Engineer: The target is an AraC family transcriptional regulator from Pseudomonas sp. v388, perhaps a single domain of it. Its sequence is: MMNSITRPLSISQVAQGCSLSRSHFSRAFKKNTGYSPQDWFLHAKIERSKQLLESGMPITQVSLECGFADQSHFTRTFTRKTGQSPMAWRRAQIRD
The binder is a nanobody, and residues in both chains are numbered sequentially as shown. The starting sequence is: DVQLVESGGGLVQAGGSLRLSCAASGFTSKYDWMYWGRQAPGKGREWVSGISSSGRRKAYASSVKGRFTISRDNAKNTLYLQMNNLKPEDTALYYCVKEVYYDDPSTGLVMAKAYWGQGTQVTVSS

Predicted complex (target, then binder):
């Protein structure tokens, strides 16, 4: 599932591969991991975005590369999860 | 008015070298990253390289790492890309990008806005 964050997989596609209904798969996934599949994908997207920001990729491209609909959604989500805007977070991490 | 003007493109044989320049003017921010991107015929835009405001941090796409070198001269407000060992797949329109950060009152977020020039054509013949 980690290798799928650059090409989003639907829960339907993953559940089909496991011969499960979408609702059944989501409940089983949450029971076993502590996350819903949607929350897990979002967490993975934010972690990858940190790596890309540290590598110096443009913020406008990081949002696209990580599969966010737009920069606003990316920035809001990143700020909620990390406490900092992507710009402030990158500045703090790579010390320029 | 803000402006980015690229130069230094041209026709070169495979294995050759070119140096691109980008003159920036009209920007008030000094704390922004600058970038080179490219777009090959019939393909989407591709990030090539980035450099921090001080020039201390440099980043490269895997396809160009070891062959391309980004640099900047902040006294001249100029960004450079030294391209060595050029390949036919490097053929593209190369454009300079500057990201400017602002507080967006409609969202309450610190957002980025990218400015880019019209680009300079690099053509690598085999």
């Amino acid at each position: 599932m980690m290798n799928s964050i650059t090409r989003p997989l639907s829960i339907s596609q993953v559940a089909q591969g496991c011969s499960l209904s979408r609702s059944h798969f989501s409940r089983a996934f949450k029971k076993n991991t502590g996350y819903s599949p949607q929350d897990w994908f979002l967490h993975a997207k934010i972690e990858r975005s940190k790596q890309l920001l540290e590598s110096g990729m443009p913020i406008t491209q990081v949002s696209l590369e990580c599969g966010f609909a737009d920069q606003s959604h990316f920035t809001r989500t990143f700020t909620r999860k990390t406490g900092q805007s992507p710009m402030a977070w990158r500045r703090a991490q790579i010390r320029d | 008015d803000v402006q980015l003007v690229e130069s230094g493109g041209g026709l070169v044989q495979a294995g050759g070298s070119l140096r691109l320049s980008c003159a920036a003017s009209g920007f008030t921010s000094k704390y922004d990253w600058m970038y080179w991107g490219r777009q090959a015929p019939g393909k989407g835009r591709e990030w090539v390289s980035g450099i921090s405001s001080s020039g201390r941090r440099k980043a490269y796409a895997s396809s160009v790492k070891g062959r391309f070198t980004i640099s900047r001269d902040n006294a001249k407000n100029t960004l450079y890309l030294q391209m060595n060992n050029l390949k036919p797949e490097d053929t593209a329109l190369y454009y300079c990008v500057k990201e400017v950060y602002y507080d967006d009152p409609s969202t309450g977020l610190v957002m980025a806005k990218a400015y880019w020039g019209q680009g300079t054509q690099v053509t690598v013949s085999s």
How does this starting design sit?

Analyst: All three binding loops take part. In CDR1, Trp33 covers the target's Gly56, Arg90 and Ile94, while Tyr35 lies on Pro58 and hydrogen bonds to Arg90. In CDR2, Ser52, Ser53 and Ser54 gather around the target's Asp96, and Arg57 rests on Ile94. CDR3 reaches furthest: Glu99 and Tyr101 meet the area around Ile59 and Arg90, Leu109 and Met111 lie along Ser72 and Thr75, and Ala112 sits by Ile59. Framework Trp47 adds contact with Met57, Pro58 and Gln61. The structures are models, and whether each change helps or harms binding is likewise a computed forecast that no experiment has checked.

Engineer: The first variant pairs Y35S in CDR1 with A112Q in CDR3. Tighter, looser or the same?

Analyst: Much looser, by prediction, so the working design is unchanged. Tyr35 covers the target's Pro58 and hydrogen bonds to Arg90; Ala112 touches Ile59 and its backbone hydrogen bonds to Gln71. With both changes, the model no longer settles on a reliable placement. Serine is probably too small to replace the tyrosine ring, though the pair doesn't show which change does the harm.

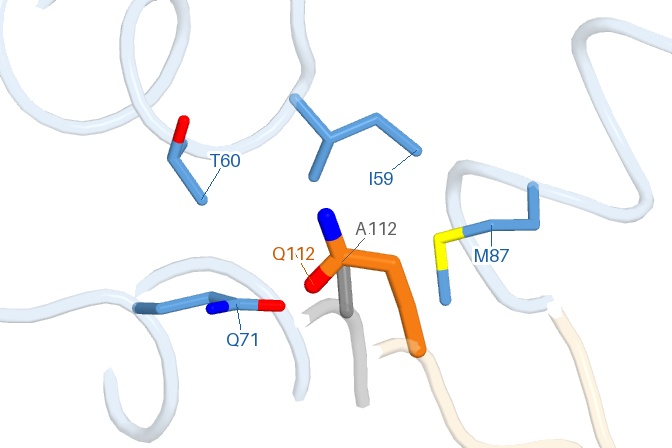
A112Q laid onto the earlier design's pose, old side chain gray and new one orange, with the target's Ile59, Thr60, Gln71 and Met87 in blue. Dashes in these pictures mark polar contacts in a single prediction; the description keeps to bonds found in a majority of the models.

Engineer: Next, L109E and M111G, both in CDR3. Do they help, hurt or make no difference?

Analyst: They hurt, and the predicted loss is large; neither is kept. Leu109 lies against the target's Ser72, Thr75 and Arg76, and Met111 against Gln71, Ser72 and Thr75. The variant has no dependable pose to compare. Glycine has no side chain to cover what methionine covers, which likely contributes. Glutamate's charge might have suited Arg76, but no such benefit appears.

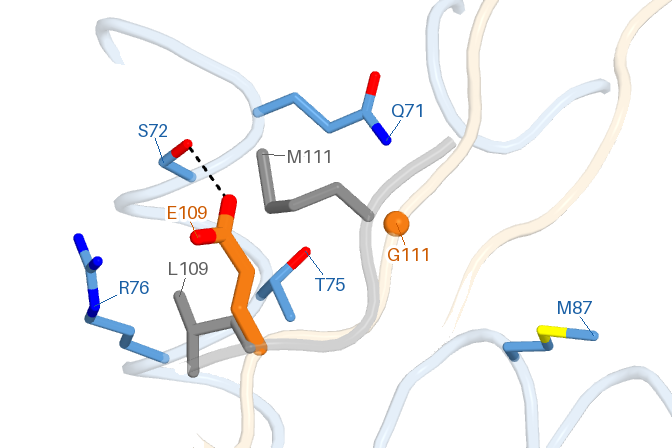
L109E and M111G beside the target's Gln71, Ser72, Thr75, Arg76 and Met87.

Engineer: Now L109N with A114F, again in CDR3. How is the favourability of binding affected?

Analyst: It goes down sharply in the prediction, and the working design stays put. Leu109 makes the contacts just described, while Ala114 only grazes the target's Thr60. The model cannot place this variant with confidence either. Phenylalanine is a bulky, greasy neighbour for a small polar threonine, a plausible problem, but asparagine's share remains unknown.

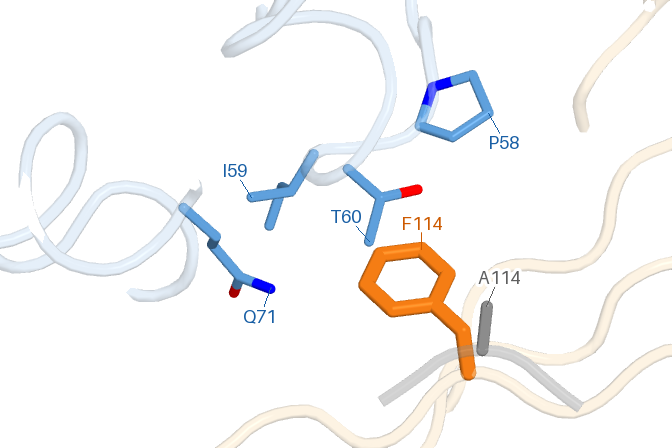
A114F laid onto the earlier design's pose, near the target's Pro58, Ile59, Thr60 and Gln71.

Engineer: In CDR2, R56H and R57H go in together. What is the verdict: tighter, looser or the same?

Analyst: Tighter, according to the prediction, and both changes join the working design. Arg56 had been at the fringe of the target's Arg95 and Asp96; His56 now just reaches Asp96. Arg57 covered Ile94, and His57 covers both Ile94 and Asp96. Having less positive charge near the target's Arg95 may be part of the gain.

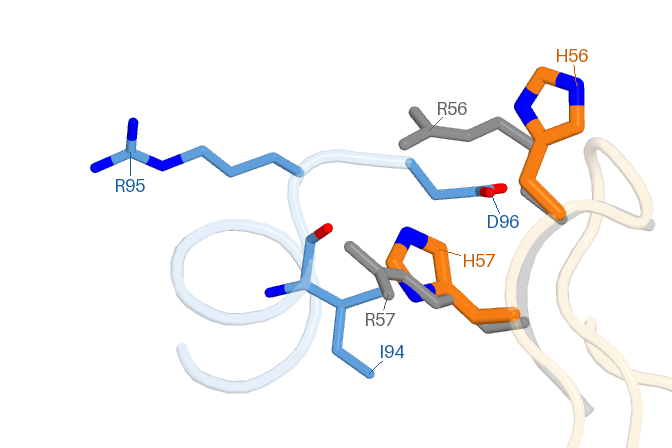
R57H and R56H at the target's Ile94, Arg95 and Asp96.

Engineer: On that background, S52N in CDR2 and L109T in CDR3. How would you rate them: help, hurt or neutral?

Analyst: They help, in the model's estimate, and both are carried forward. Asn52 keeps serine's hydrogen bond and contact with the target's Asp96. Thr109 gives up Ser72 and Arg76 but still touches Thr75 and gains a hydrogen bond to Thr79. Nearby, Thr107 now meets Ser72 and Arg76, and Val110 meets Ser85. A polar side chain probably suits this threonine-lined stretch better than leucine, though the two changes are not separated.

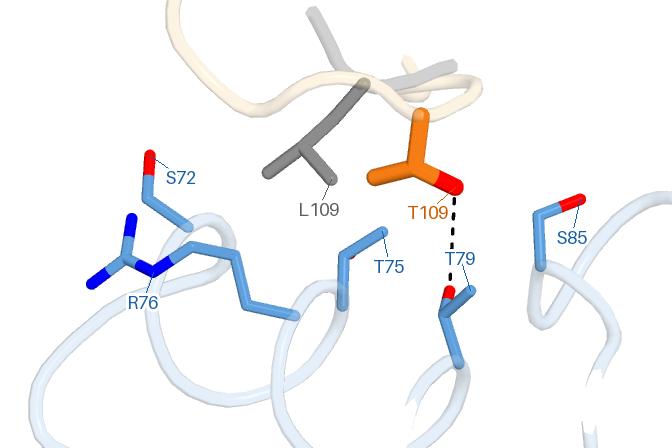
L109T among the target's Ser72, Thr75, Arg76, Thr79 and Ser85.

Engineer: Y35I in CDR1 and S54Y in CDR2. Does binding become more or less favourable?

Analyst: Far less favourable, by prediction, so neither is adopted. In the working design Tyr35 lies on the target's Met57 and Pro58 and hydrogen bonds to both Arg90 and the backbone of Gly56. Ser54 holds Asp96 through its side chain and its backbone. The variant yields no trustworthy pose. Isoleucine can offer greasy contact but no side-chain hydrogen bond, which may explain some of the loss.

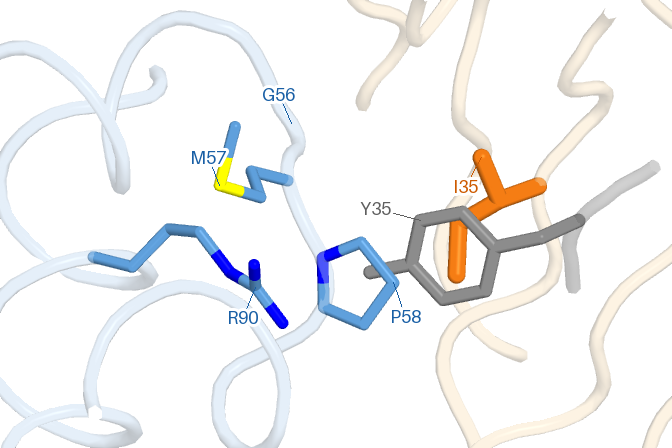
Y35I beside the target's Gly56, Met57, Pro58 and Arg90.

Engineer: Y31H in CDR1 and S53A in CDR2: tighter, looser or the same?

Analyst: Much looser in the computed ranking, and the working design stands. Tyr31 rests on the target's Met87 and Arg91, but His31 keeps no lasting contact. Ser53 loses its backbone hydrogen bond to Asp96, and so does neighbouring Ser54; Val110 also leaves Ser85. Weaker polar support for the charged Asp96 may matter. Because the lost bonds come from the backbone, alanine's missing hydroxyl does not directly explain them.

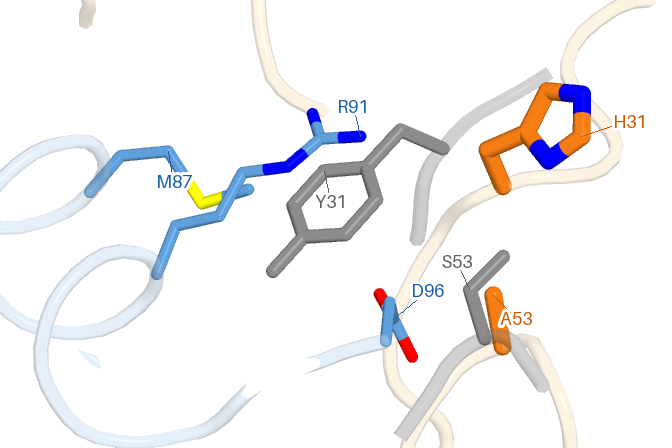
Y31H and S53A with the target's Met87, Arg91 and Asp96.

Engineer: Y31G in CDR1 with Y101R in CDR3. Help, hurt or neutral?

Analyst: They hurt, with a large predicted penalty, and are dropped. Gly31 merely brushes the target's Arg91. Tyr101 had touched Ile59 and Met87 and hydrogen bonded to Arg90; Arg101 keeps only Met87. Ser53 gains a hydrogen bond to Asp96, but Thr107, Thr109 and Val110 lose contacts with Ser72, Thr79 and Ser85. Putting a positive arginine near the target's Arg90 and Arg91 is probably unfavourable.

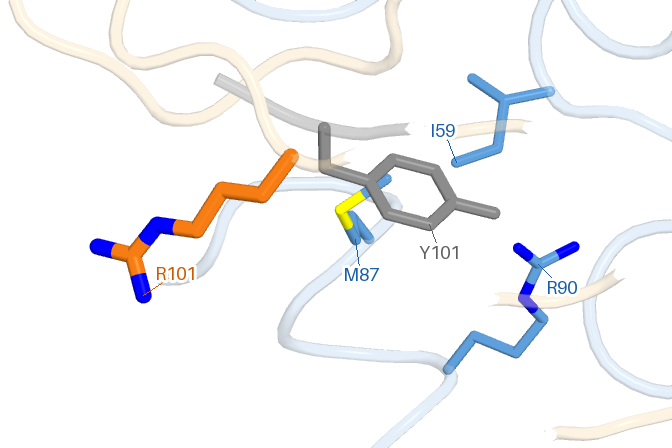
Y101R by the target's Ile59, Met87 and Arg90.

Engineer: Two smaller swaps in CDR3, V110I and M111L. What happens to the favourability of binding?

Analyst: It goes down, the model predicts, though less severely than in the other failures so far. Neither swap is kept. Ile110 holds the target's Met87 but loses Ser85, and Leu111 holds Gln71 and Thr75 but loses Ser72. Thr107 and Thr109 also lose their contacts with Ser72, Arg76 and Thr79, while His57 gains a hydrogen bond to the backbone of Glu54. All these side chains are greasy, so shape and reach probably matter more here than polarity.

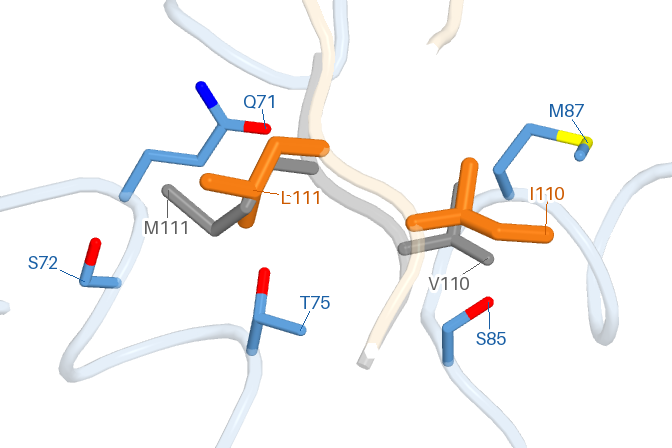
M111L and V110I near the target's Gln71, Ser72, Thr75, Ser85 and Met87.

Engineer: T109S and A114D, both in CDR3. Tighter, looser or the same?

Analyst: Tighter, as predicted, and the working design takes both. Ser109 keeps the hydrogen bond to the target's Thr79 and now touches it too, while giving up Thr75. Asp114 hydrogen bonds to Thr60, where alanine made only simple contact; a polar partner for that threonine is a likely benefit. Ser53 also gains a hydrogen bond to Asp96 and Ala59 a contact with Gly56. Against that, Tyr31 leaves Met87, and Glu99 loses Pro58 and the backbone of Thr60.

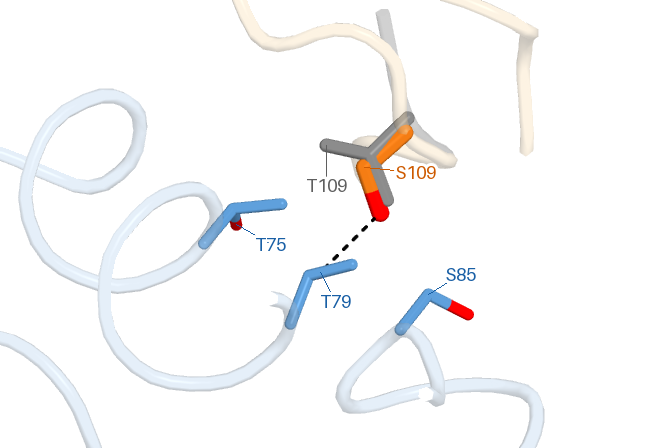
T109S with the target's Thr75, Thr79 and Ser85.

Engineer: S54A in CDR2 and A112I in CDR3. Do they help, hurt or neither?

Analyst: They hurt badly, on the computed ranking, and are left out. Ser54 rests on the target's Asp96. Ala112 sits against Ile59, with its backbone hydrogen bonded to Gln71. No convincing pose emerges for the pair. Isoleucine, like the glutamine tried earlier, is larger than alanine, so space at 112 may be tight, but S54A could also be to blame.

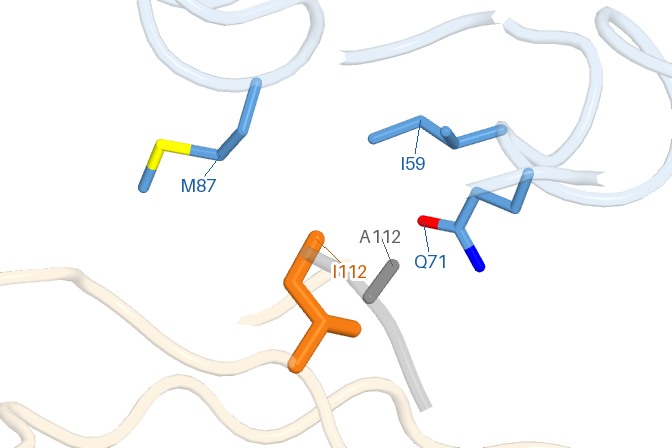
A112I laid onto the earlier design's pose, with the target's Ile59, Gln71 and Met87.

Engineer: N52K in CDR2 and A112P in CDR3. How does the favourability of binding change?

Analyst: It falls steeply in the prediction, despite some attractive new contacts, and the working design is kept. Lys52 forms a salt bridge with the target's Asp96 and a hydrogen bond to the backbone of Ile94. Asp32 pairs with Arg91, and His57 gains Arg95. Pro112 touches Ile59, Thr60 and Gln71, but the backbone hydrogen bond to Gln71 is gone, plausibly because proline restricts the backbone. Ser53 and Ser54 lose contacts with Asp96, and Ser109 loses its bond to Thr79.

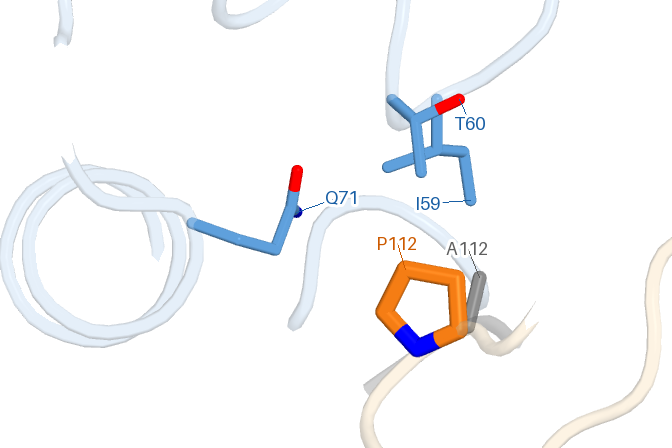
A112P against the target's Ile59, Thr60 and Gln71.

Engineer: W33M in CDR1 and S54V in CDR2: tighter, looser or the same?

Analyst: Much looser, the prediction says, so both are discarded. Trp33 spans the target's Gly56, Arg90 and Ile94, and Ser54 touches Asp96. The model finds no firm placement for the variant. Methionine is greasy but lacks tryptophan's broad aromatic surface, a probable handicap. Valine, meanwhile, has no polar group to offer Asp96.

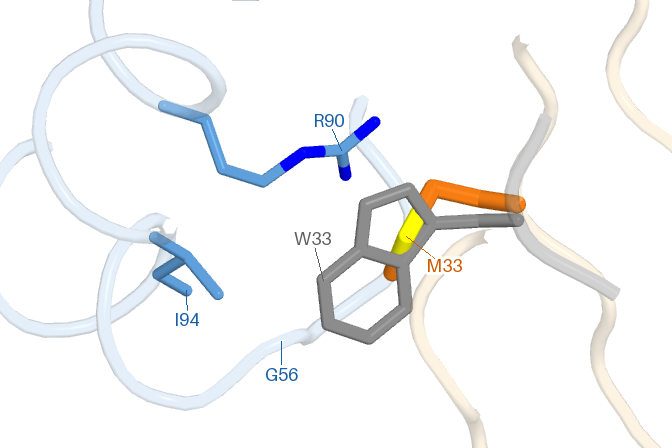
W33M laid onto the earlier design's pose, facing the target's Gly56, Arg90 and Ile94.

Engineer: S54F in CDR2 and S109H in CDR3. Help, hurt or neutral?

Analyst: They hurt, by a wide predicted margin, and the working design remains. Here the pose survives. Phe54 touches the target's Asp96 and gains a backbone hydrogen bond to it. His109 spreads over Thr75, Arg76 and Thr79 but loses serine's hydrogen bond to Thr79. Elsewhere, Tyr35 loses its bond to the backbone of Gly56, and Val110 loses Ser85. Bulk at these positions seems a poor trade for small polar side chains, even when it touches more.

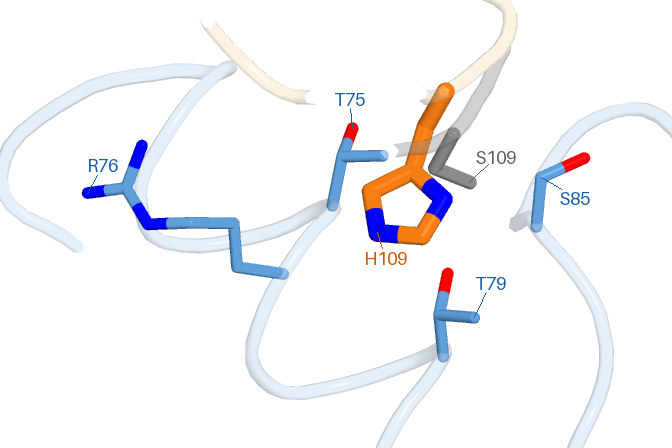
S109H among the target's Thr75, Arg76, Thr79 and Ser85.

Engineer: A59L in CDR2 and S109G in CDR3. Is binding more favourable, less favourable or unaffected?

Analyst: Much less favourable, in the model's view, and neither change is retained. Ala59 lies on the target's Gly56, and Ser109 touches and hydrogen bonds to Thr79. The variant's pose is too uncertain to read. Glycine cannot supply serine's side-chain hydrogen bond, one likely cost; leucine's extra size beside Gly56 may be another.

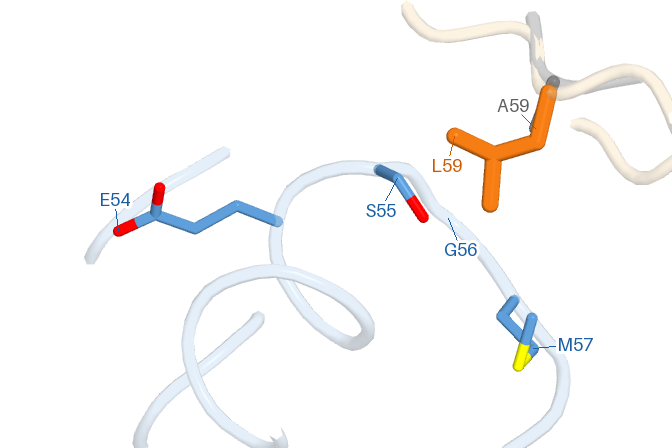
A59L laid onto the earlier design's pose, by the target's Glu54, Ser55, Gly56 and Met57.

Engineer: Two aromatic swaps in CDR1, W33Y and Y35F. What is the verdict: tighter, looser or the same?

Analyst: Looser by a large margin, as computed, so Trp33 and Tyr35 stay. Trp33 covers the target's Gly56, Arg90 and Ile94; Tyr35 lies on Met57 and Pro58 and hydrogen bonds to Arg90 and the backbone of Gly56. The model loses its grip on the pose. Phenylalanine keeps a ring but not the hydroxyl, which suggests that tyrosine's polar end matters as well as its ring. The smaller ring at 33 may also contribute.

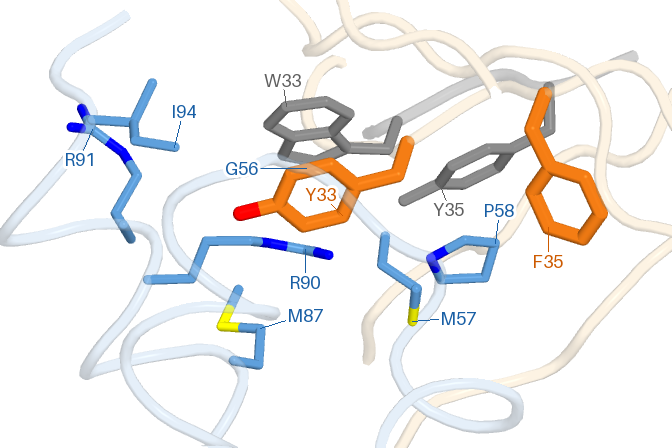
W33Y and Y35F laid onto the earlier design's pose, with the target's Gly56, Met57, Pro58, Met87, Arg90, Arg91 and Ile94.

Engineer: W33I in CDR1 and M111T in CDR3. How do they rate?

Analyst: They hurt, and the predicted damage is large; the working design is untouched. Trp33's contacts are as before, and Met111 covers the target's Gln71, Ser72 and Thr75. Again there is no pose to rely on. Both replacements are smaller than what they replace, so lost coverage is the likeliest common thread.

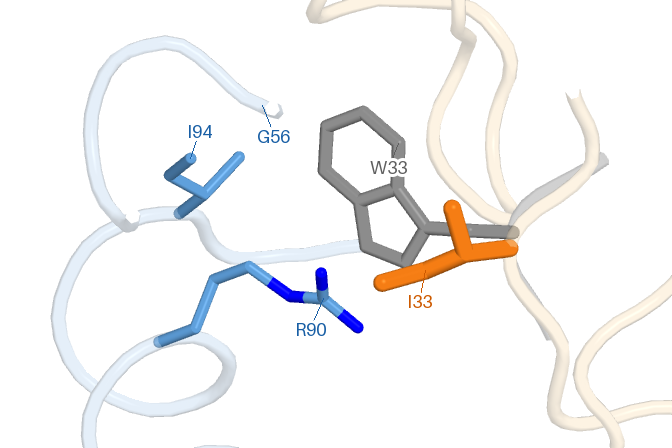
W33I laid onto the earlier design's pose, near the target's Gly56, Arg90 and Ile94.

Engineer: Y101D and S106G in CDR3. How is the favourability of binding affected?

Analyst: It goes down a great deal, by prediction, and both are rejected. Asp101 still touches the target's Met87 and forms a salt bridge with Arg91, but tyrosine's hydrogen bond to Arg90 is lost. Ser106 was only at the edge of Arg76, and Gly106 makes no lasting contact. Ser109 lets go of Thr79, and Val110 of Ser85. The new charge pair apparently doesn't make up for losing the aromatic side chain and these neighbouring contacts.

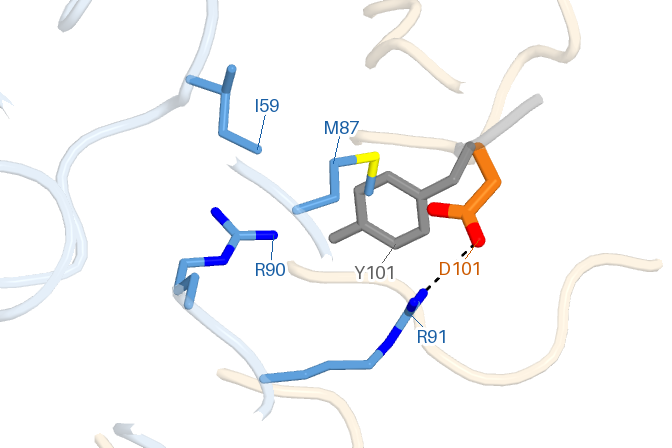
Y101D with the target's Ile59, Met87, Arg90 and Arg91.

Engineer: K30R and Y31S, side by side in CDR1. Tighter, looser or the same?

Analyst: Tighter, in the prediction, and both enter the working design. The contacts don't clearly explain why. Lys30 touched nothing consistently, and Arg30 only skims the target's Met87. Tyr31 had rested on Arg91, while Ser31 makes no steady contact. His57 gains a hydrogen bond to the backbone of Arg95, but Ser53 loses its bond to Asp96 and Ser54 its packing there.

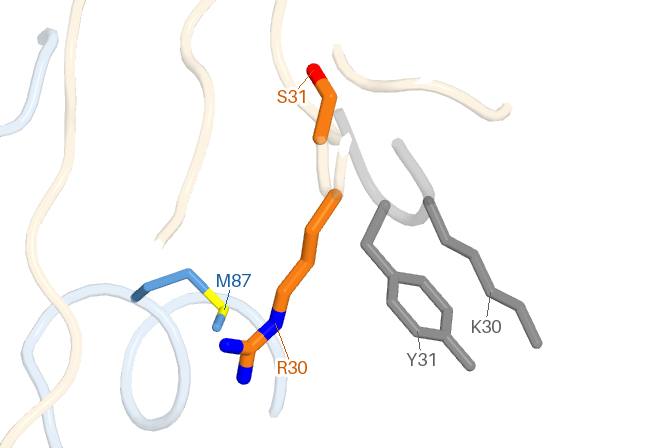
K30R and Y31S, with the old binder laid onto the new pose, near the target's Met87.

Engineer: Where does that leave the design?

Analyst: This working design is the overall best, predicted to bind far better than the starting one. It carries K30R, Y31S, S52N, R56H, R57H, L109S and A114D. Its modelled pose is confident, and now includes salt bridges from Asp32 to the target's Arg91 and from Glu99 to Arg90. The final sequence is: DVQLVESGGGLVQAGGSLRLSCAASGFTSRSDWMYWGRQAPGKGREWVSGINSSGHHKAYASSVKGRFTISRDNAKNTLYLQMNNLKPEDTALYYCVKEVYYDDPSTGSVMAKDYWGQGTQVTVSS

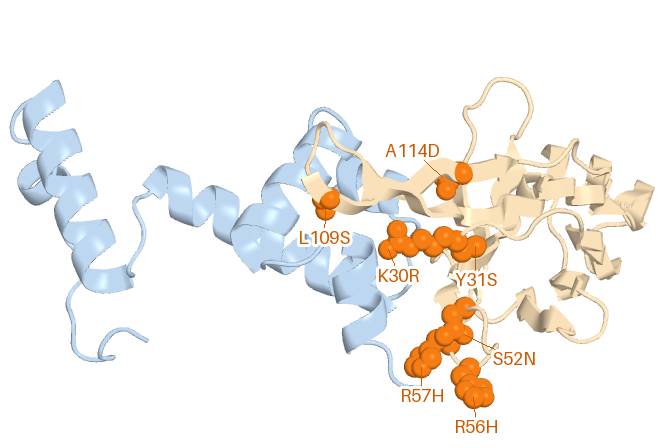
The whole final complex, target pale blue and binder pale orange, with side chains that differ from the start shown as orange spheres.

Engineer: What does this target want from a binder?

Analyst: The predictions favor a broad aromatic anchor at 33, over the target's Gly56, Arg90 and Ile94, and a tyrosine at 35, which combines a ring with hydrogen bonding. Methionine, isoleucine and tyrosine all fail at 33, as do serine, isoleucine and phenylalanine at 35, though always alongside a second change. Tyr101 also looks worth keeping beside Met87 and Arg90, since neither charged replacement works.

Around the target's Asp96, they favor small polar side chains: asparagine at 52 and serine at 54, where alanine, valine, tyrosine and phenylalanine all appear in failed pairs. Histidines at 56 and 57 do better as a pair than arginines near Arg95.

Along CDR3, position 109 favors a small hydroxyl side chain facing Thr79. Glutamate, asparagine, histidine and glycine all fail there in combination. Met111 fits its groove of Gln71, Ser72 and Thr75 better than glycine, leucine or threonine seem to. Alanine suits 112, where every larger residue tried fails, and aspartate suits 114, facing Thr60.

So avoid trimming the aromatic anchors, adding bulk at 54, 59 or 112, or placing positive charge at 101. Don't judge by a single new salt bridge either: Lys52 and Asp101 each gain one in variants that rank far worse. Position 31 tolerates losing its tyrosine in one pairing but not in two others, so the partner probably matters. As nearly every lesson comes from paired changes, testing them singly would be the natural next step.